The target is the single-stranded DNA-binding protein of Xylella fastidiosa: MSIVRVKDTVLIERSVNTKMGPQVFREQRASVVMGGAYETVFNLKLGTDPLYFTGDYLIHPDSYGTDDYGNLVLRRIKLISLSSALKEFASKESVSLVSSKVA

The starting binder is a nanobody: QLQLQESGPGLVKPSETLSLTCTVSGGSLLNYYDISGWIRQPPGKGLEWIGHINYSGRTNYNPSLENRVTISVDTSKNQFSLKLSSVTAADTAVYYCARVSFHPFSDDYTEYRGQGTLVTVSS

Backbone model:
């Protein structure tokens, strides 16, 4: 299970020059929780999304895709809070809810 | 293989709007970290960037042209377009559509460009 941790709400803006003009990235510092005491730090590209609140997240399934060879790749990183992930999982597993057993 | 192909009229009258379309094949129109846009080369001169549009629909235009330029996407046709209004003879150029695909975690990127189409502004 890959946990992504957000520890602050500081926006980082970076400009990268291209042949079609500059592209400005909006980024937020995050980390992937590794085994033991390690975290691997990275800059999360936000696009037009608001900054994520501090807390722990999962990588949303919409982050994944396949390349032209059928390999699984990350096309982006989109985060989902643990509570939102549990709600989505619970709705797909409606059988585990009290109401599904009553019926 | 990702490919870009320009289309549109090769002749435009002064004061009218230059309109070009880029059709993207062999890949998605815009991935999350990509930009798509236009560059041009007037006869005997260097390349001049026109602008681009990103995955979120946000545009960035060359300040020298920005009040005359519109770049837009049509996801249903896998196309993006250029409109350049109020053209003059100075807008005669070879127009290229292009894509820059960024890596998710670095500043590395891959560039793609169409073959180009000559647009002449003449009465």
């Amino acid at each position: 299970m890959s946990i992504v941790r957000v520890k602050d709400t500081v926006l980082i803006e970076r400009s990268v020059n291209t042949k079609m003009g500059p592209q400005v990235f909006r980024e937020q510092r995050a980390s992937v929780v590794m085994g033991g005491a390690y975290e691997t730090v990275f800059n999360l590209k936000l696009g037009t999304d608001p900054l994520y609140f501090t807390g722990d997240y999962l990588i949303h399934p919409d982050s994944y895709g396949t390349d032209d060879y059928g390999n699984l790749v990350l096309r982006r990183i989109k985060l989902i809070s643990l509570s939102s992930a549990l709600k989505e999982f619970a709705s797909k597993e409606s059988v585990s809810l009290v109401s599904s057993k009553v019926a | 293989q990702l490919q870009l192909q320009e289309s549109g009229p090769g002749l435009v009258k002064p004061s009218e709007t230059l309109s070009l379309t880029c059709t993207v094949s062999g890949g998605s129109l815009l991935n999350y970290y990509d930009i798509s846009g236009w560059i041009r080369q007037p006869p005997g001169k260097g390349l001049e960037w026109i602008g681009h549009i990103n995955y979120s629909g946000r545009t960035n235009y060359n300040p020298s042209l920005e009040n005359r330029v519109t770049i837009s996407v049509d996801t249903s046709k896998n196309q993006f377009s250029l409109k350049l209004s109020s053209v003059t003879a100075a807008d005669t150029a070879v127009y290229y559509c292009a894509r820059v695909s960024f890596h998710p975690f670095s500043d590395d990127y891959t560039e793609y460009r169409g073959q180009g189409t000559l647009v002449t502004v003449s009465s």

The site spans target strands and loops: a loop from T18 to G21, hydrophobic side chains including V16, M20, F25, L74 and I77, and basic R14, K19, K45, R75 and R76. Numbering is sequential along each chain, not by an antibody scheme. All structures and outcomes here are computed, not measured. Each design is built on the best one so far, the baseline, and every swap is in the binder.

Once Y33D and G37Y are introduced into CDR1, the nanobody becomes a far weaker predicted binder. Y33 lies against target K45 and R76 and hydrogen bonds to the I77 backbone, while binder G37 grazes target M20. The variant has no reliable pose, so losing the ring and crowding M20 are both only possible causes.

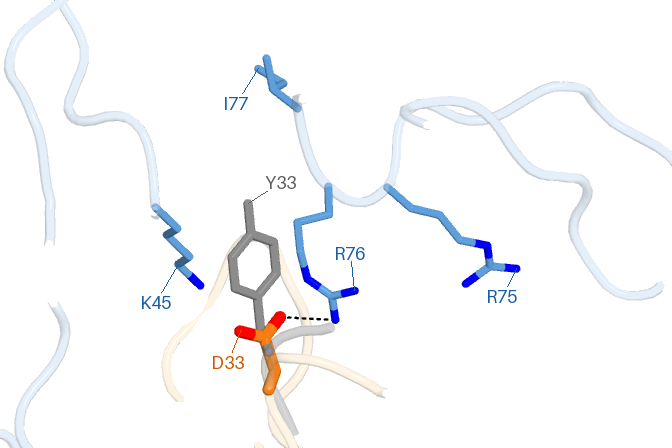
Y33D near target K45, R75, R76 and I77, with the old side chain gray, the new one orange and target residues blue. Each close-up shows one of several predicted models, with close polar atoms joined by dashes; a bond that most other predictions lack is treated as absent in the text.

With Y32Q in CDR1 and P104R in CDR3, the modelled complex seems more loosely bound. Q32 still meets target R76 but loses the tyrosine's hydrogen bond to the L46 backbone, and binder Y33 loses its bond to target I77. R104 rests against target R75, plausibly an unfavorable pairing of positive charges.

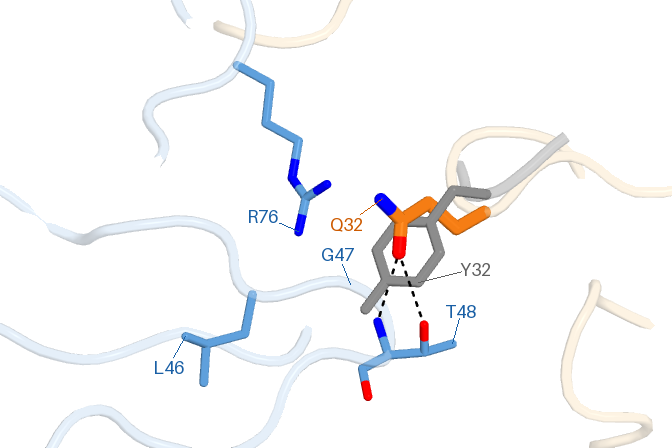
Y32Q near target L46, G47, T48 and R76, with the old binder laid onto the new pose.

When A98I and E111R enter CDR3 of the baseline, predicted binding declines. A98 touches target M20, and E111 forms a salt bridge with target K19. No trustworthy pose emerges, but charge reversal beside the lysine or bulk beside the methionine could be responsible.

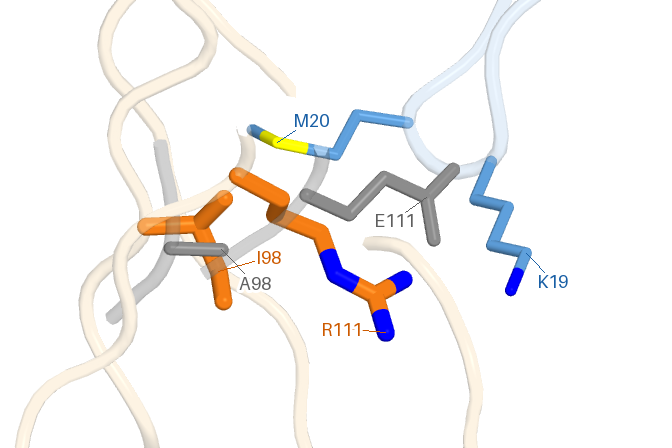
E111R and A98I beside target K19 and M20.

Against the target, Y32E with Y112D makes for an essentially unchanged binder in the prediction. E32 gains a salt bridge with target R76, perhaps offsetting the lost hydrogen bonds from binder Y32 and Y33 to the target backbone. CDR3 position 112 makes no lasting contact in either form. The baseline stays.

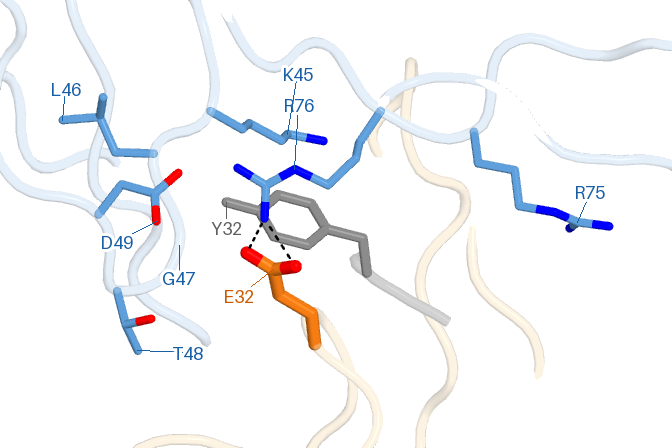
Y32E among target K45 to D49, R75 and R76.

For the design carrying F102T and Y112N, predicted affinity is lower than the baseline's. In CDR3, F102 spans target V16, T18, Q23 and F25, a patch that threonine is probably too small to cover. There is no dependable pose to check this against.

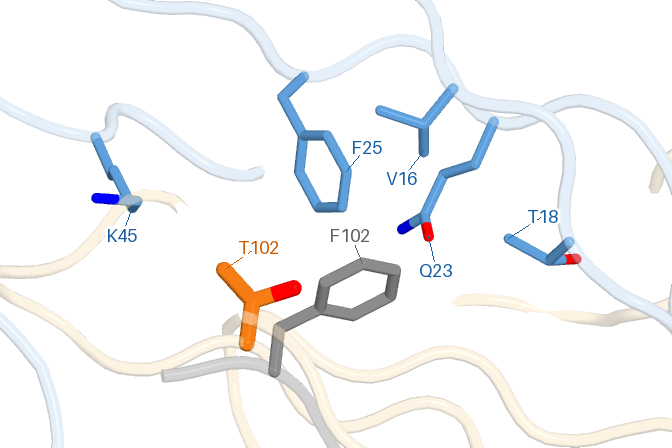
F102T with target V16, T18, Q23, F25 and K45.

Once N54S is introduced into CDR2, the nanobody becomes a tighter predicted binder. Both asparagine and serine only brush target Q23, so the local contacts do not explain the gain. Elsewhere, binder Y32 adds hydrogen bonds to target T48 and R76, which may reflect a small shift in seating. N54S joins the baseline.

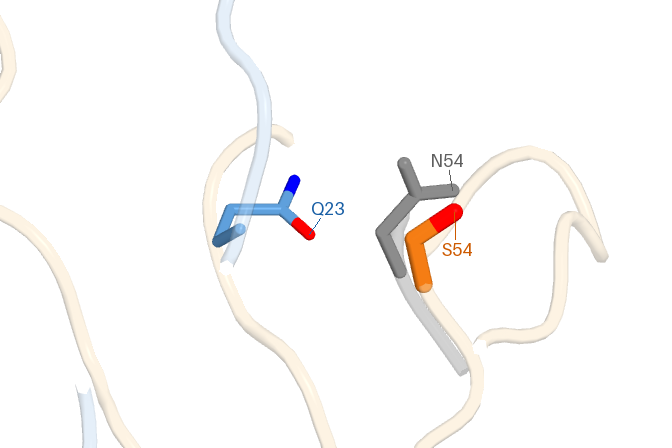
N54S beside target Q23.

With Y32K and F102Y, the modelled complex seems far more loosely bound. Baseline Y32 hydrogen bonds to target L46, T48, D49 and R76. Lysine would bring positive charge near that arginine, and Y102 would add a hydroxyl to the patch around target F25. Either could hurt, though the variant cannot be placed with confidence.

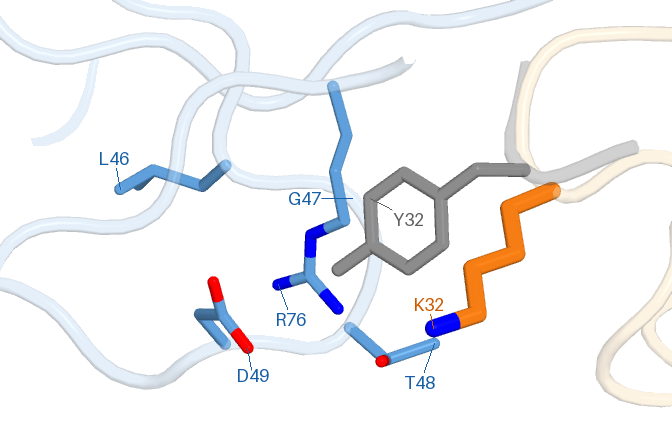
Y32K, laid onto the earlier design's pose, near target L46 to D49 and R76.

When F105N is introduced into the baseline, computed binding declines. The CDR3 phenylalanine sits against target L74 and I77, whereas asparagine only skims them. Binder Y32 also loses hydrogen bonds to target T48 and D49. This lone swap suggests that hydrophobic contact here helps in this pose.

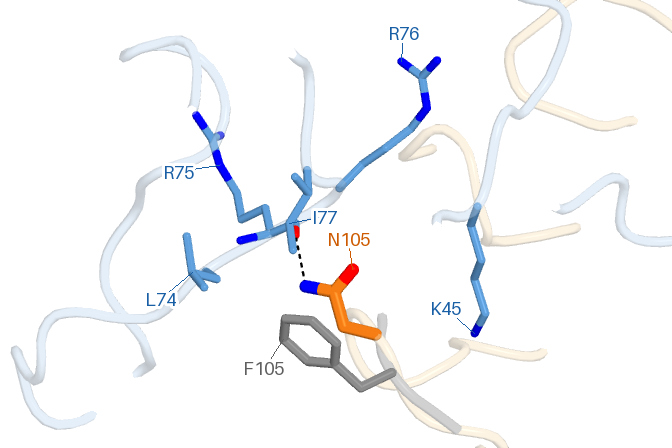
F105N near target K45 and L74 to I77.

Y32T with F105S makes for a binder predicted to be about as good as the baseline, which is kept. S105 touches target F42 instead of L74 and I77. T32 gives up the tyrosine's hydrogen bonds but pairs backbone to backbone with target R75, and binder G27 and L30 gain backbone hydrogen bonds to target D68 and R75. These may compensate, so neither ring appears indispensable.

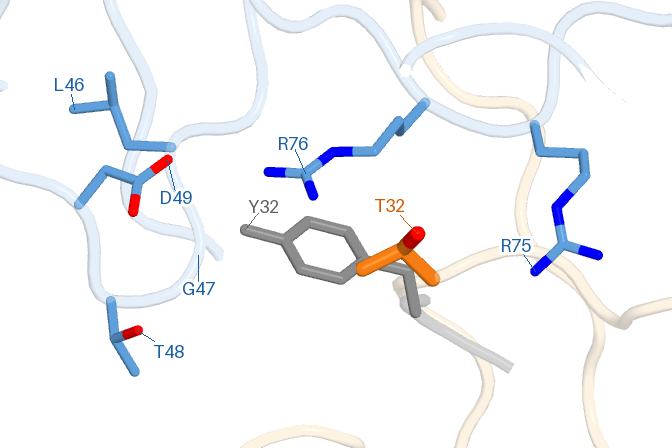
Y32T among target L46 to D49, R75 and R76.

For F102M with P104W, expected affinity is far lower than the baseline's. The swaps remove the ring lying on target V16 and F25 and add a bulky one where the binder backbone bonds to target K45. Without a credible pose, poor fit at either place remains a guess.

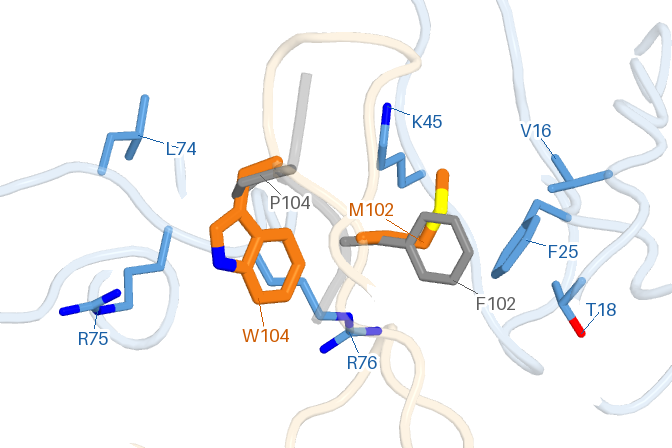
F102M and P104W with target V16, T18, F25, K45 and L74 to R76.

Once N60K and H103S are introduced, predicted binding is neither tighter nor weaker. In CDR2, K60 leans on target P22, where asparagine hydrogen bonds to the backbone. In CDR3, S103 retains the backbone hydrogen bond to target K45, which presumably depends little on the side chain. Neither swap is kept.

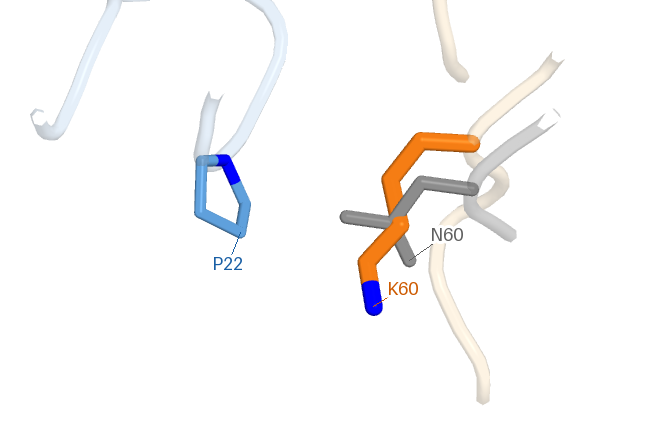
N60K beside target P22.

With P104V and E111M, the modelled complex seems more tightly bound. V104 keeps the backbone bond to target K45 and adds contact with L74, R75 and I77, a partly hydrophobic surface suited to valine. M111 stays against target K19 without the salt bridge, while binder Y109 gains contact with target T18 and a bond to the K19 backbone. Added packing may outweigh the lost charge pair, though neither swap is tested alone. Both carry forward.

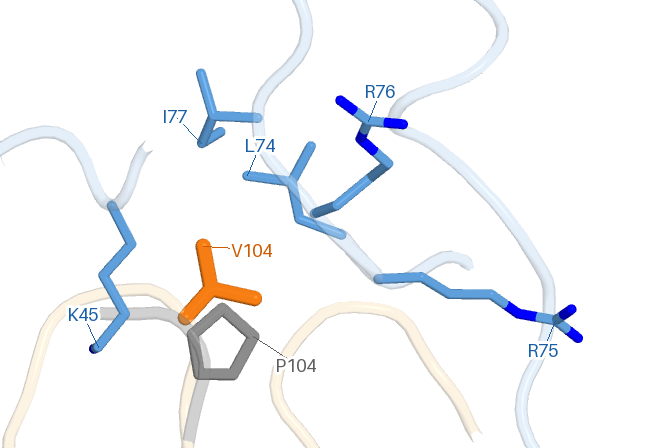
P104V near target K45 and L74 to I77.

When Y32F and F102R enter the baseline, predicted binding declines sharply. F32 lacks the hydroxyl available for hydrogen bonding around target T48 and D49, and R102 would put a charge against target V16 and F25. The pose is too uncertain to tell which matters more.

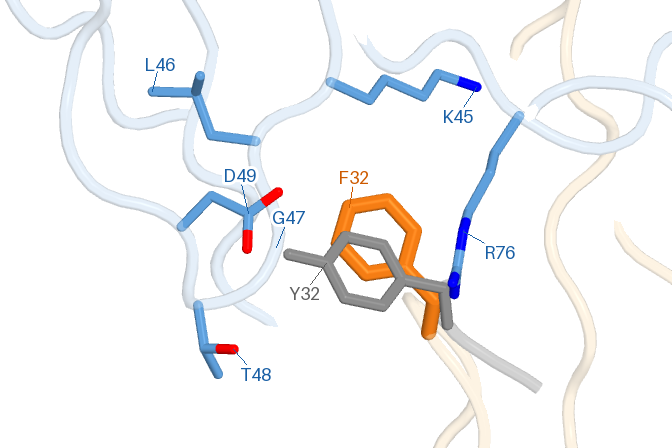
Y32F near target K45 to D49 and R76.

Against the target, S36W with N60Y makes for a better predicted binder. Y60 lies along target P22 and Q23 and hydrogen bonds to the V24 backbone, combining a broad ring with a polar tip. In CDR1, W36 only grazes target M20, as serine does. Binder D34 gains a salt bridge with target R75, and binder Y32 trades its bonds to the target L46 and T48 backbone for contact with R75. The contacts point toward Y60, but the swaps are not separated. Both join the baseline.

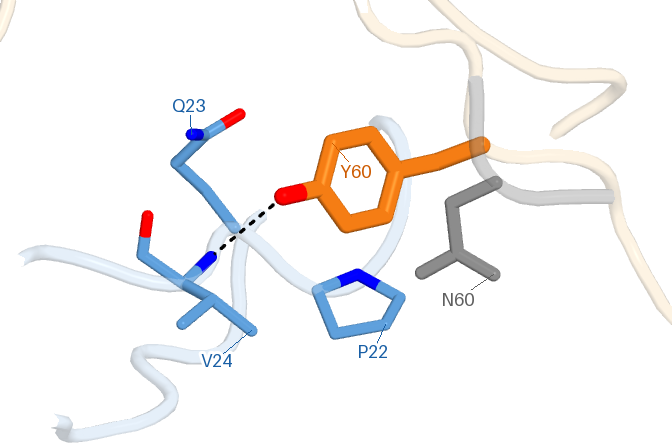
N60Y alongside target P22, Q23 and V24.

For Y60L with F102P, computed affinity is lower than the baseline's. L60 reaches only target P22 and has no hydroxyl for the V24 backbone, while P102 retains only target F25. Reduced coverage at both positions is a likely cause.

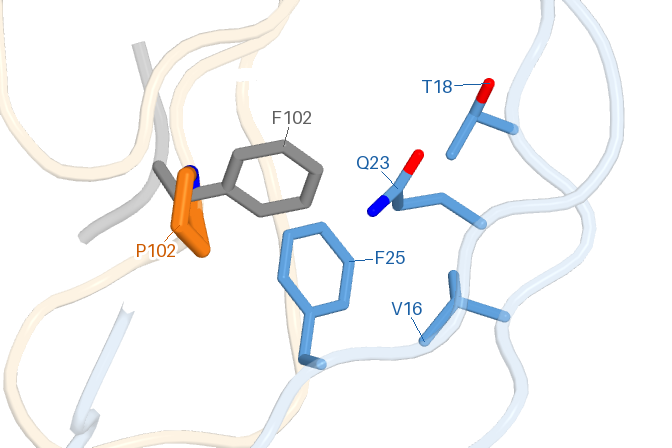
F102P with target V16, T18, Q23 and F25.

Once Y32W and G37F are introduced, the nanobody becomes a far weaker predicted binder. W32 meets target L46, G47 and R76 rather than R75 and R76, and F37 presses on target M20, which glycine hardly reaches. However, binder Y33 loses its hydrogen bonds to the target K45 and I77 backbone, suggesting that the added bulk displaces CDR1.

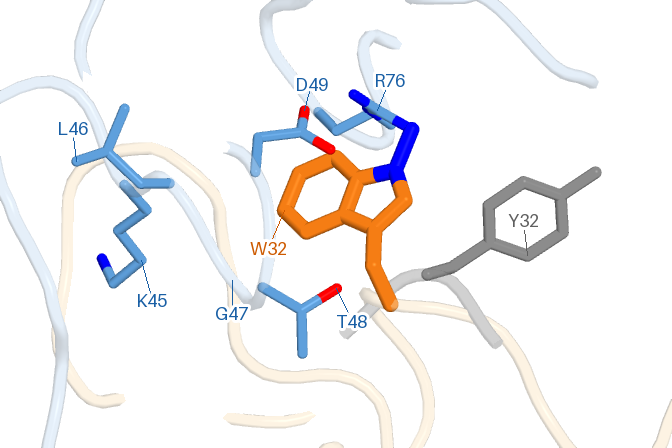
Y32W near target K45 to D49 and R76, with the old binder laid onto the new pose.

With R58K and Y112F, the modelled complex seems about as tightly bound. CDR2 position 58 loses a glancing contact with target V24, and F112 gains one with target D68. Both appear peripheral, and the baseline stays.

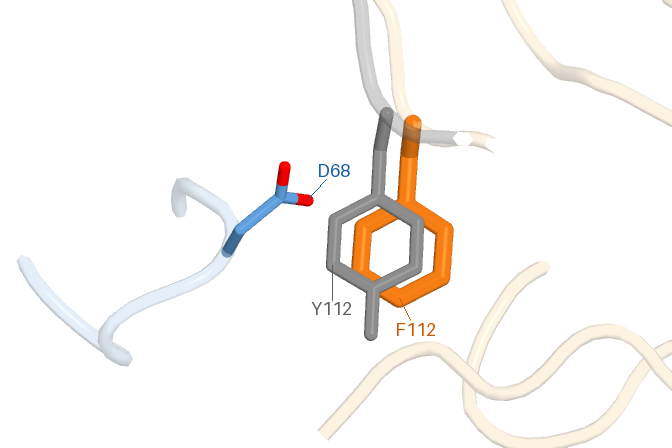
Y112F near target D68.

The best design carries S36W, N54S, N60Y, P104V and E111M. It is predicted to bind far better than the start, with a confidently modelled interface: QLQLQESGPGLVKPSETLSLTCTVSGGSLLNYYDIWGWIRQPPGKGLEWIGHISYSGRTYYNPSLENRVTISVDTSKNQFSLKLSSVTAADTAVYYCARVSFHVFSDDYTMYRGQGTLVTVSS

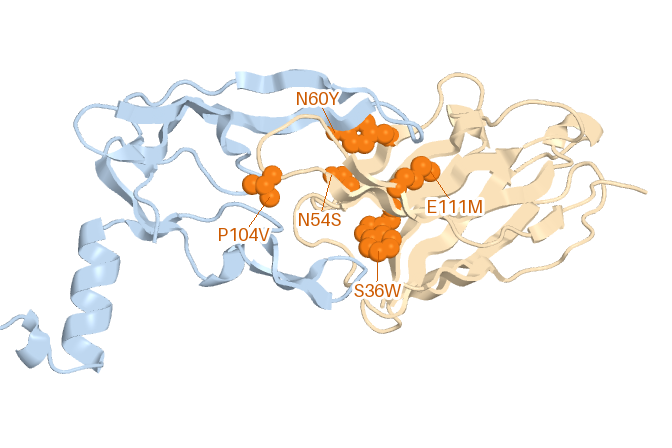
The final complex, with the target pale blue, the binder pale orange and side chains that differ from the start as orange spheres.

The predictions favor a binder that covers this target's hydrophobic patches and hydrogen bonds to its exposed backbone. In CDR3, that means phenylalanine at 102 over target V16 and F25, with compact V104 and aromatic F105 over target L74 and I77. Every design replacing F102 fares worse, although each includes a second swap. Tyrosine suits binder positions 33 and 60, supplying both packing and bonds to the target backbone. Binder I35, W49, A98, V100 and M111 give target M20 nonpolar surroundings, while acidic binder D34 and D107 pair with target R75 and R14.

Binder position 32 accepts glutamate or threonine in the combinations tried, and a salt bridge from 111 appears optional. The predictions disfavor asparagine at binder 105 and, on the weaker evidence of paired swaps, aromatic bulk at 37, aspartate at 33, arginine or tryptophan at 104, and new positive charges facing the target's lysines and arginines.